# Substitutions in a nanobody against zebrafish Band 4.1-like protein 4

The starting design is a 123-residue nanobody with no reliably placed position on its target, Band 4.1-like protein 4 (epb41l4a) from Danio rerio. All complexes here are computer models, and the binding outcomes are predicted from them, not measured.

Target sequence: FYCEVLLLDESKLILTTQQQGIKKSTRGSVVLDYVFSHVNLAETEYFGVRYCDRSHQTFWLDPSKTLAEHKDLIATGPPYTLYFGVKFYAEDPGKLKEEITRYQFFLQVKQDVLQGRLPCAFNISAQLAALAIQSELGDYDPYKHTAGYVSEYRFVPDQKEDLEDSIEQIHKTLLGQVPAEAENNYLAIAKTLEMYGVDLHPVFGEKQAEYFLGLTPVGVVVYKNKTQVGKYFWPRITKVYFKETQFELRVLGRDCNETSFFFDAASKTACKNLWKCCVEHHTFFRMPE

Starting nanobody: ELQLVESGGGLVQAGGSLTVSCAASGFTFSYYAMGWSRQAPGKERELVAGITSGGYTYYADTVKGRFTISRDNAKNTLYLQMNSLKPEDTAMYYCAAGDEGTYTIHPDEYDYWGQGTQVTVSG

Here is the predicted structure of the unmutated complex.
């Protein structure tokens, strides 16, 4: 067994039979514990380890199953590639108890912005990138930070010179912010963005209309053409069910009547994964509003 | 033929503990969501606890922190550990099984039921 776990700081943790005794019969929880120990996390409930199948679908490693029971993972290797990340996004990451937990959230959200999963307007992109630069480089120093220094770094998918100029100007205003403070300020802004903590799953409605279901810290959001067309808070969700490719979400209305919404996933595997992720979110985020 | 047989009920003093069990046969146990419901005299059945085929658990508010549901897929057995029992917990306790992937707060949406085991809490 040979596995690379990609961490959020772009480093790798190598796990092998020879060094850790990890075999296909090893439970996912053992792999998770190695990763959590390596990054020194105590608040582990927010985090997981993902893998991609040959069809580019992503799955969370199940701590209760053996590695062999993850058939879509096993089919990809050896070697295997796993991705450490935030599974459940805290609604307010500033309330996380430990700085190391907030740091890992910062790294995850920075990656989300860079990969385009967390869209930001120009002014927000500049503010976030300036806070990221402040965390990495410290205070602006005209001796060290010569013309064009921002261009050495990537913060957003389409990073043009006008954005980089704005980032530099904001960086100059952040004097005295220590790395942990800048990272917390980054998260305070990012948590207010519409797509913060949203796990998107493609589905089809009536007449094969394309939608996305977003699993979020507050509930399930239905998207059509990048627009929210429905939002159902976790406390109002009374049933989550699937059979074959059909997914059912039942919600309790303010009138105490229940309504079921039906969607089709692209495959049985995608449907089961959507269901599993939805149940996991419901269990974690049981709070109203 | 699918069968669910509950056992372990009995008389217990308030504040005490009891474990009830459900032996399952006639189907592939690991593919089914399992649950416990109860019916007190003169009341409707209510879901007490559930566990999906993937191991995710759910509890009624009235038993959270006191009851623990678990399953042993190797022995085809469902358990309910009941601690800090109250007279209000007196009821007939039923084992239930539903389709794979069922996650519901409604006990009547389970397909199969046992005969029940009586739990009586005195004092």
């Amino acid at each position: 067994f040979y596995c690379e776990v990609l961490l959020l700081d772009e480093s790798k943790l190598i796990l092998t039979t020879q060094q850790q005794g990890i075999k296909k019969s090893t439970r996912g929880s053992v792999v998770l514990d190695y990763v959590f120990s390596h990054v020194n996390l105590a608040e582990t409930e927010y985090f997981g380890v993902r893998y991609c199948d040959r069809s580019h679908q992503t799955f969370w490693l199940d701590p209760s199953k053996t590695l062999a029971e993850h058939k879509d993972l096993i089919a990809t290797g050896p070697p295997y590639t796993l991705y450490f990340g935030v599974k459940f996004y805290a609604e307010d990451p500033g309330k996380l108890k430990e700085e190391i937990t907030r740091y890992q959230f910062f790294l995850q959200v920075k990656q989300d912005v860079l990969q385009g999963r967390l869209p930001c307007a120009f002014n927000i992109s500049a503010q976030l990138a300036a806070l990221a630069i402040q965390s990495e480089l410290g205070d602006y120093d005209p001796y060290k930070h010569t013309a064009g220094y921002v261009s050495e770094y990537r913060f957003v998918p389409d990073q043009k010179e006008d954005l980089e100029d704005s980032i530099e100007q904001i960086h100059k205003t952040l004097l005295g912010q220590v790395p942990a403070e800048a990272e917390n300020n980054y998260l305070a802004i990012a948590k207010t963005l519409e797509m913060y903590g949203v796990d998107l799953h493609p589905v089809f409605g009536e007449k094969q209309a394309e939608y996305f279901l977003g699993l979020t810290p507050v509930g399930v959001v239905v998207y059509k053409n990048k627009t929210q067309v429905g939002k159902y808070f976790w406390p109002r969700i009374t049933k989550v069910y699937f059979k074959e490719t059909q997914f059912e979400l039942r919600v309790l209305g303010r009138d105490c009547n229940e309504t079921s919404f039906f969607f089709d996933a692209a495959s049985k595997t995608a449907c089961k994964n959507l269901w599993k992720c939805c149940v996991e979110h419901h269990t974690f985020f049981r709070m109203p509003e | 033929e699918l069968q669910l047989v509950e056992s372990g009920g009995g008389l217990v003093q308030a504040g005490g503990s009891l474990t009830v069990s459900c032996a399952a046969s006639g189907f592939t146990f690991s593919y089914y969501a399992m649950g416990w419901s109860r019916q007190a005299p003169g009341k409707e059945r209510e879901l007490v606890a559930g566990i999906t085929s993937g191991g995710y658990t759910y509890y009624a508010d009235t038993v959270k922190g006191r009851f623990t549901i678990s399953r042993d897929n190797a022995k085809n057995t469902l358990y309910l550990q009941m601690n800090s029992l109250k007279p209000e917990d007196t009821a007939m306790y039923y084992c239930a099984a539903g389709d794979e992937g069922t996650y519901t707060i409604h006990p009547d949406e389970y397909d199969y039921w046992g005969q029940g085991t009586q739990v009586t809490v005195s004092g």

Numbering runs sequentially along each chain, without an antibody scheme. Substitutions are always in the nanobody, and each design is compared with the working design, the best so far.

1. With p.Tyr56Asn + p.Glu109Tyr, the predicted effect is neutral: the design fares as poorly as the start. CDR2 loses an aromatic ring and CDR3 trades an acid for one, but neither version settles on the target, so there are no dependable contacts to compare. The start remains the working design.

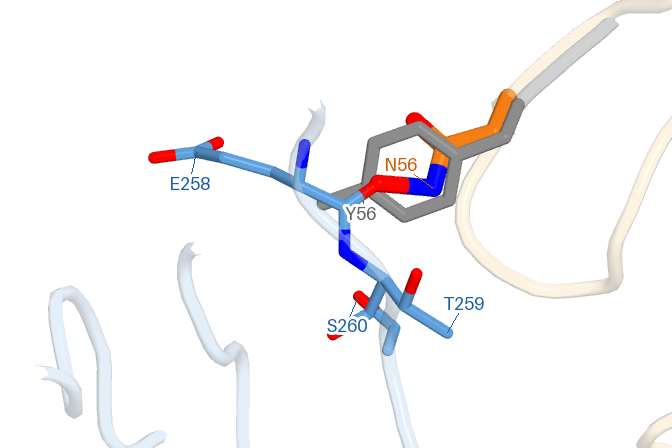
The p.Tyr56Asn site near target Glu258, Thr259 and Ser260, with the old binder laid onto the new pose, the old side chain gray, the new one orange and target residues blue. In every panel, a dashed line is a polar contact in that particular model; only those that persist from model to model count as bonds in the text.

2. For p.Tyr31Asp + p.Gly54Ser, the predicted effect is strongly positive. The previously unplaced nanobody now adopts a defined pose, in which Ser54 of CDR2 grazes target Lys276 and Asp31 of CDR1 has no consistent partner. Such sparse contacts do not explain so large a gain. Both substitutions are carried forward.

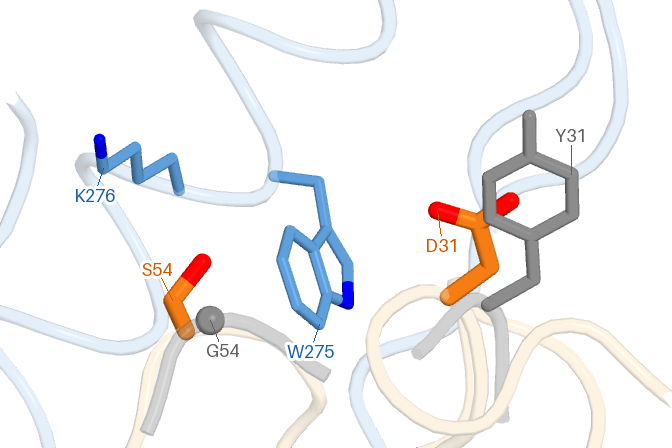
The p.Gly54Ser and p.Tyr31Asp sites, with target Trp275 and Lys276.

3. The pair p.Gly50Ala + p.Asp108Glu has an essentially neutral predicted effect. Position 50 in CDR2 gains a methyl group and the acid at 108 in CDR3 lengthens. Neither engages the target before or after, which probably explains the tolerance. Neither substitution is kept.

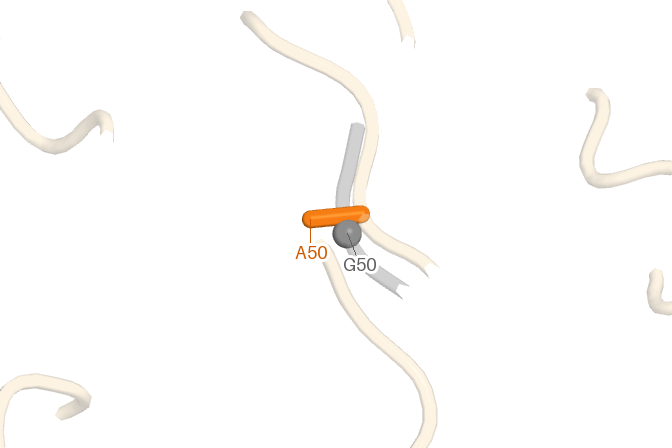
The p.Gly50Ala site, with no target residue near enough to draw.

4. Next comes p.Ser54Gly + p.Lys64Ser, whose predicted effect is negligible. Position 54 loses its light touch on target Lys276, and framework position 64 no longer puts a positive charge beside target Arg286. Either both features matter little or the changes offset each other. The working design stands.

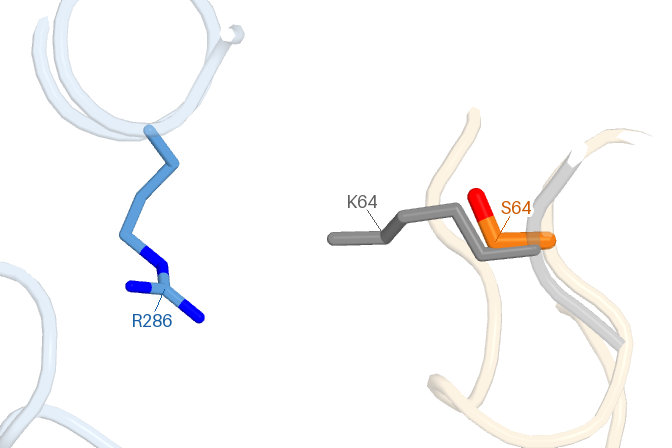
The p.Lys64Ser site and target Arg286.

5. The predicted effect of p.Ser54Gly + p.Asp108Glu is neutral, and the pair is set aside. Glycine again gives up the brush with target Lys276, while position 108 still has no partner. Ser54 has now been removed twice without evident cost, so the gain in design 2 probably owes more to p.Tyr31Asp, although that substitution is not tested alone.

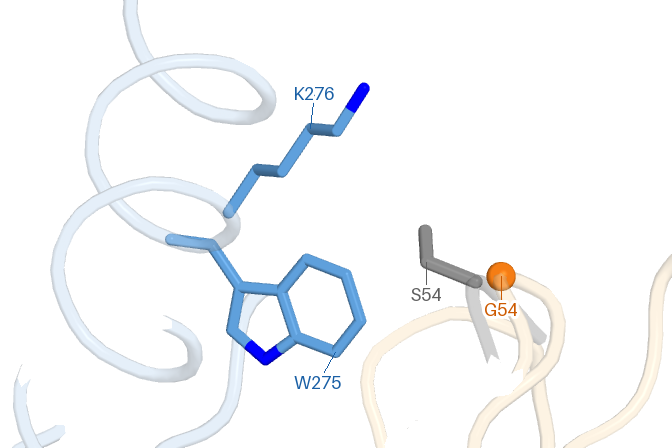
The p.Ser54Gly site beside target Trp275 and Lys276.

6. Combining p.Ile105Val + p.Asp108Glu has no appreciable predicted effect. In CDR3, valine keeps isoleucine's packing and main-chain hydrogen bond with target Thr238, as one might expect of another β-branched residue, and Glu108 stays unengaged. Elsewhere, nanobody Tyr56 exchanges target Thr283 for Lys276, nanobody Lys64 pairs with target Glu289, and nanobody Gly101 loses its backbone bond to target Phe242. The working design is unchanged.

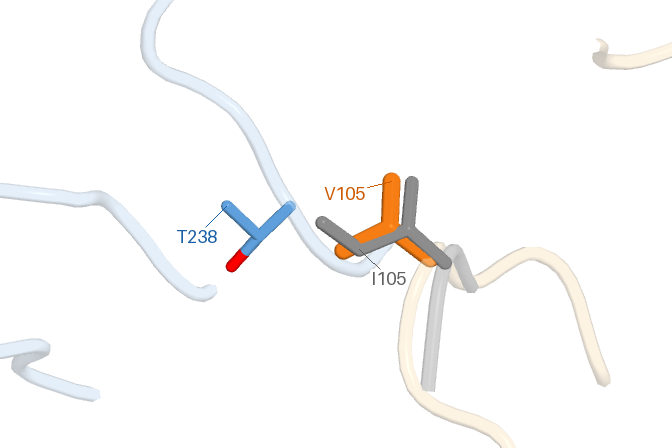
The p.Ile105Val site against target Thr238.

7. With p.Ser54Glu + p.Tyr58Trp + p.Lys64Ser + p.Asp108Glu, the predicted effect is positive. Where serine only grazed target Lys276, Glu54 lies against it and forms salt bridges with target Lys65, Lys272 and Lys276. This lysine cluster plausibly outweighs repulsion from nearby target Asp62. Also in CDR2, Trp58 rests on target Thr238 and His282, whereas tyrosine had no lasting contact. Ser64 removes the like charge near target Arg286, Glu108 remains free, and nanobody Tyr56 loses its packing against target Thr283. The changes at 64 and 108 have appeared in neutral designs, so Glu54 and Trp58 are the likelier contributors, though their shares cannot be separated. All four enter the working design.

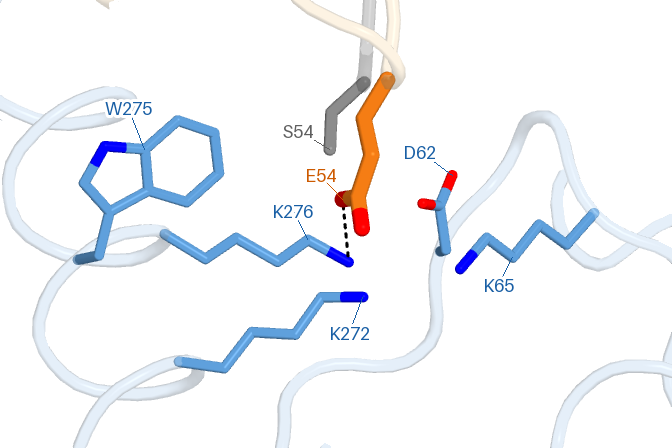
The p.Ser54Glu site among target Asp62, Lys65, Lys272, Trp275 and Lys276.

8. For p.Trp58Asn + p.Glu100His + p.Gly101Leu + p.Tyr103Phe, the predicted effect is strongly negative. No reliable pose remains, so only the old contacts offer clues. Besides the Trp58 packing, the working design has a salt bridge from CDR3 Glu100 to target Lys272. Its Gly101 backbone hydrogen-bonds to target Phe242 and Trp275, a close approach that leucine may obstruct. Its Tyr103 pairs with the backbone of target Val240, lies against target Val240, Val279 and His282, and hydrogen-bonds to target His282 and Thr283, presumably through the hydroxyl that phenylalanine lacks. Any of these changes could be responsible, and all are dropped.

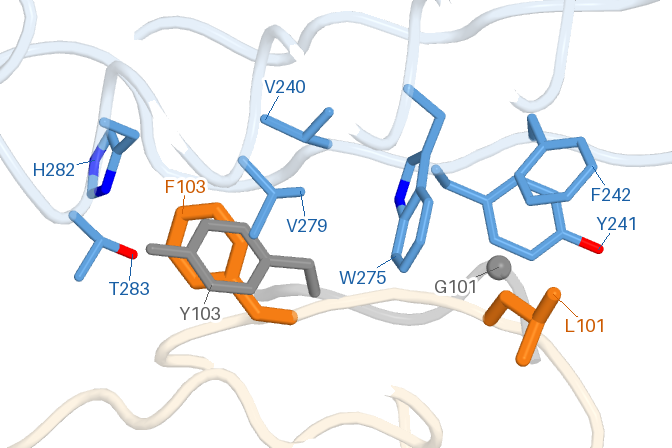
The p.Tyr103Phe and p.Gly101Leu sites, with target Val240, Tyr241, Phe242, Trp275, Val279, His282 and Thr283.

9. The set p.Tyr56Asp + p.Trp58Leu + p.Thr104Tyr + p.Glu109Trp has a large negative predicted effect. Again the nanobody cannot be placed with confidence. In the working design, Tyr56 lies on target Val279 and Glu280 and hydrogen-bonds to the latter, which aspartate might instead repel. Leucine offers less packing surface than Trp58. In CDR3, Thr104 bonds to the backbone of target Thr238 and leans on target Lys239, while Glu109 forms salt bridges with target Lys239 and Arg250. Bulky aromatics may crowd this region, and tryptophan cannot replace the charge. No single cause is isolated, and the working design stays.

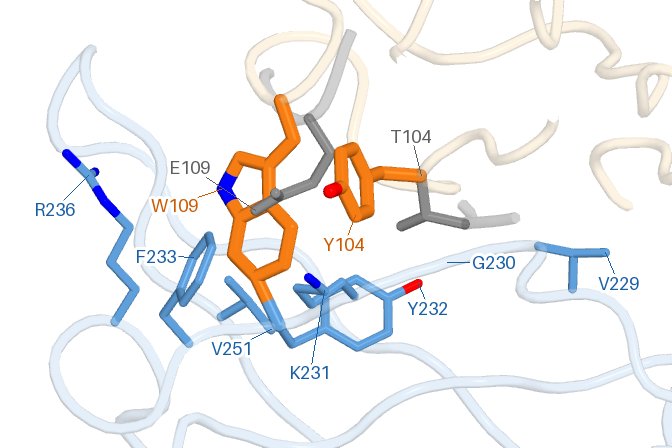
The p.Glu109Trp and p.Thr104Tyr sites, with the old binder laid onto the new pose, and target Val229, Gly230, Lys231, Tyr232, Phe233, Arg236 and Val251.

10. Together, p.Gly50Met + p.Gly55Arg + p.Tyr56Ala + p.Trp58Tyr + p.Glu108Asp give a slightly positive predicted effect. Ala56 gives up tyrosine's packing and its hydrogen bond to target Glu280, and only skims target Val279 and Thr283. The restored Tyr58 leaves target Thr238, keeps His282, and adds packing and a hydrogen bond with target Arg286. Arg55 just reaches target Ser64, where glycine had no partner, and positions 50 and 108 remain out of contact. Nanobody Glu54 gains packing against target Lys272 and Trp275, while Tyr103 loses its bond to target Thr283. A smaller residue at 56 may let CDR2 settle differently, but the gain belongs to the whole set, which is carried forward.

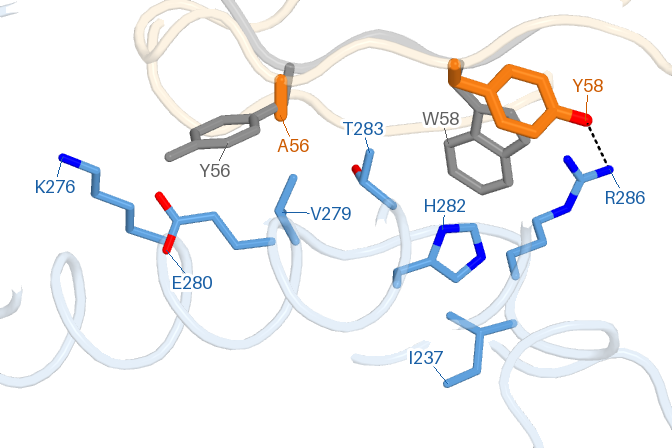
The p.Trp58Tyr and p.Tyr56Ala sites, with target Ile237, Lys276, Val279, Glu280, His282, Thr283 and Arg286.

11. The predicted effect of p.Ala56Ser + p.Ser64Glu + p.Ile105Met is about neutral. Position 64, previously just touching target Met287, now packs against it and forms a salt bridge with target Arg286. That arginine also gains a backbone bond from nanobody Thr57 but loses its bonds to nanobody Tyr58 and Asp61, so it seems merely to swap partners. Ser56 adds a faint contact with target Glu280, Met105 loses the backbone bond and most packing with target Thr238, and nanobody Tyr103 regains its bond to target Thr283. Nothing is retained.

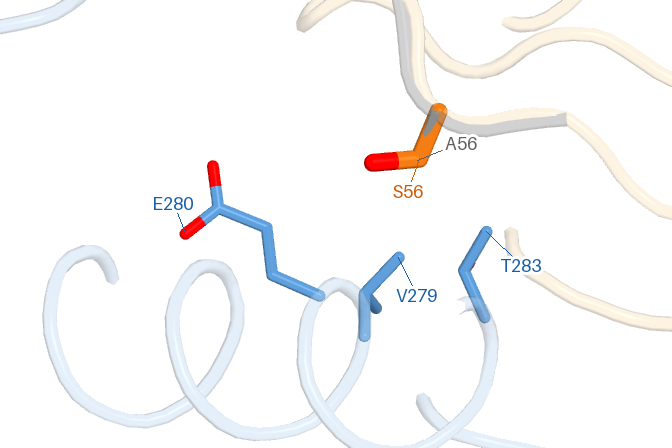
The p.Ala56Ser site facing target Val279, Glu280 and Thr283.

12. With p.Ser53Thr + p.Asp108Glu, there is little or no predicted effect. Threonine in CDR2 brushes target Trp275 just as serine does, and position 108 again finds no partner. Nanobody Glu54 loses its packing against target Lys272 but keeps the salt bridge. The working design holds.

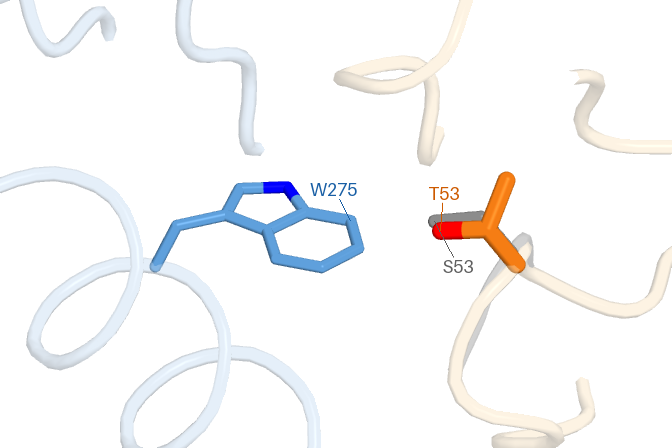
The p.Ser53Thr site next to target Trp275.

13. On its own, p.Ala56Ser is neutral in predicted effect. Serine skims target Val279 and Thr283 as alanine does, and also target Glu280. Nanobody Tyr58 lets go of target Arg286, and nanobody Thr104 moves its hydrogen bond from target Thr238 to Arg250. New links from nanobody Thr57 to target Thr283 and from nanobody Asp99 to target Lys243 may compensate. Alanine stays.

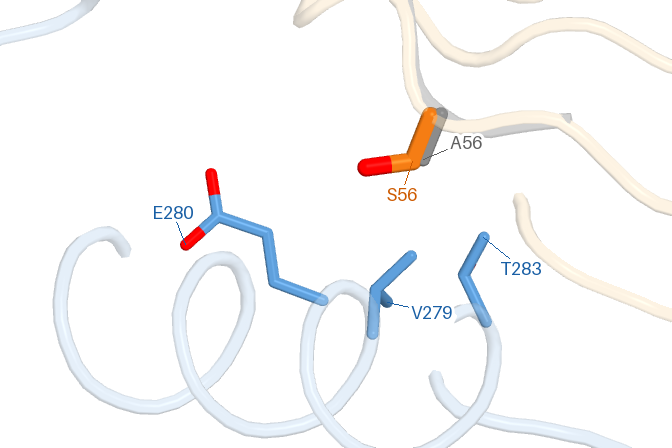
The p.Ala56Ser site, with target Val279, Glu280 and Thr283.

14. Taken alone, p.Ile105Met has a negligible predicted effect. The flexible methionine makes only glancing contact with target Thr238 and loses isoleucine's backbone bond there, while nanobody Tyr103 recovers its hydrogen bond to target Thr283. The lost bond appears to be either dispensable or offset. Isoleucine is kept.

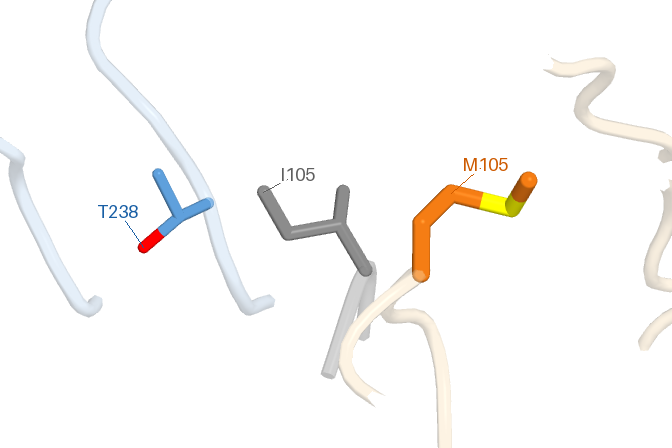
The p.Ile105Met site beside target Thr238.

Design 10 is the best overall, with a confidently modelled interface and far better predicted binding than the start. It carries p.Tyr31Asp + p.Gly50Met + p.Gly54Glu + p.Gly55Arg + p.Tyr56Ala + p.Lys64Ser.

Final nanobody: ELQLVESGGGLVQAGGSLTVSCAASGFTFSDYAMGWSRQAPGKERELVAMITSERATYYADTVSGRFTISRDNAKNTLYLQMNSLKPEDTAMYYCAAGDEGTYTIHPDEYDYWGQGTQVTVSG

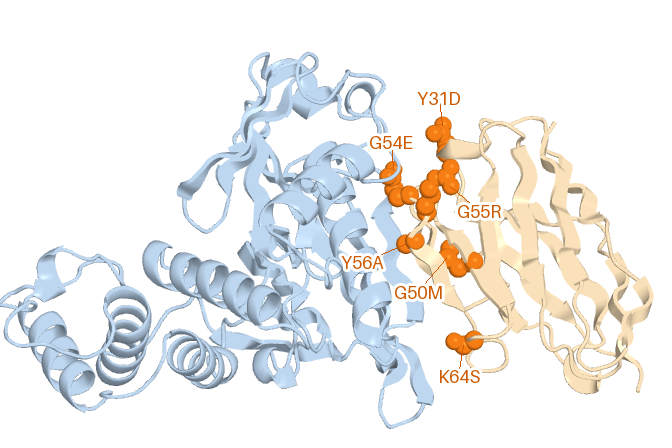
The whole final complex, with the target pale blue, the nanobody pale orange and side chains that differ from the start as orange spheres.

The predictions favor a binder that pairs its backbone with the target strand from Thr238 to Phe242, covers the neighbouring helix, and meets the surrounding basic residues with acids. CDR3 supplies the pairing through Gly101, Tyr103 and Ile105, supported by a compact, polar Thr104, by Asp99 on target Tyr241 and by His106 on target Glu258. On the helix, nanobody Tyr58 and Tyr103 offer rings that can both pack and hydrogen-bond, while Thr52 rests on target Trp275. Among the nanobody's acids, Glu54 faces the target's lysine cluster, Glu100 meets target Lys272, Glu109 meets target Lys239 and Arg250, and Asp61 meets target Arg286. Nanobody Asp31 also seems worth keeping, for reasons the contacts do not reveal.

The models tolerate, without rewarding, modest changes at nanobody positions 53, 105 and 108, and accept either alanine or serine at 56. They disfavor combinations that strip acids from CDR3, enlarge its small residues at 101 or 104, and remove the aromatic ring at 58, although those changes are tested only in groups.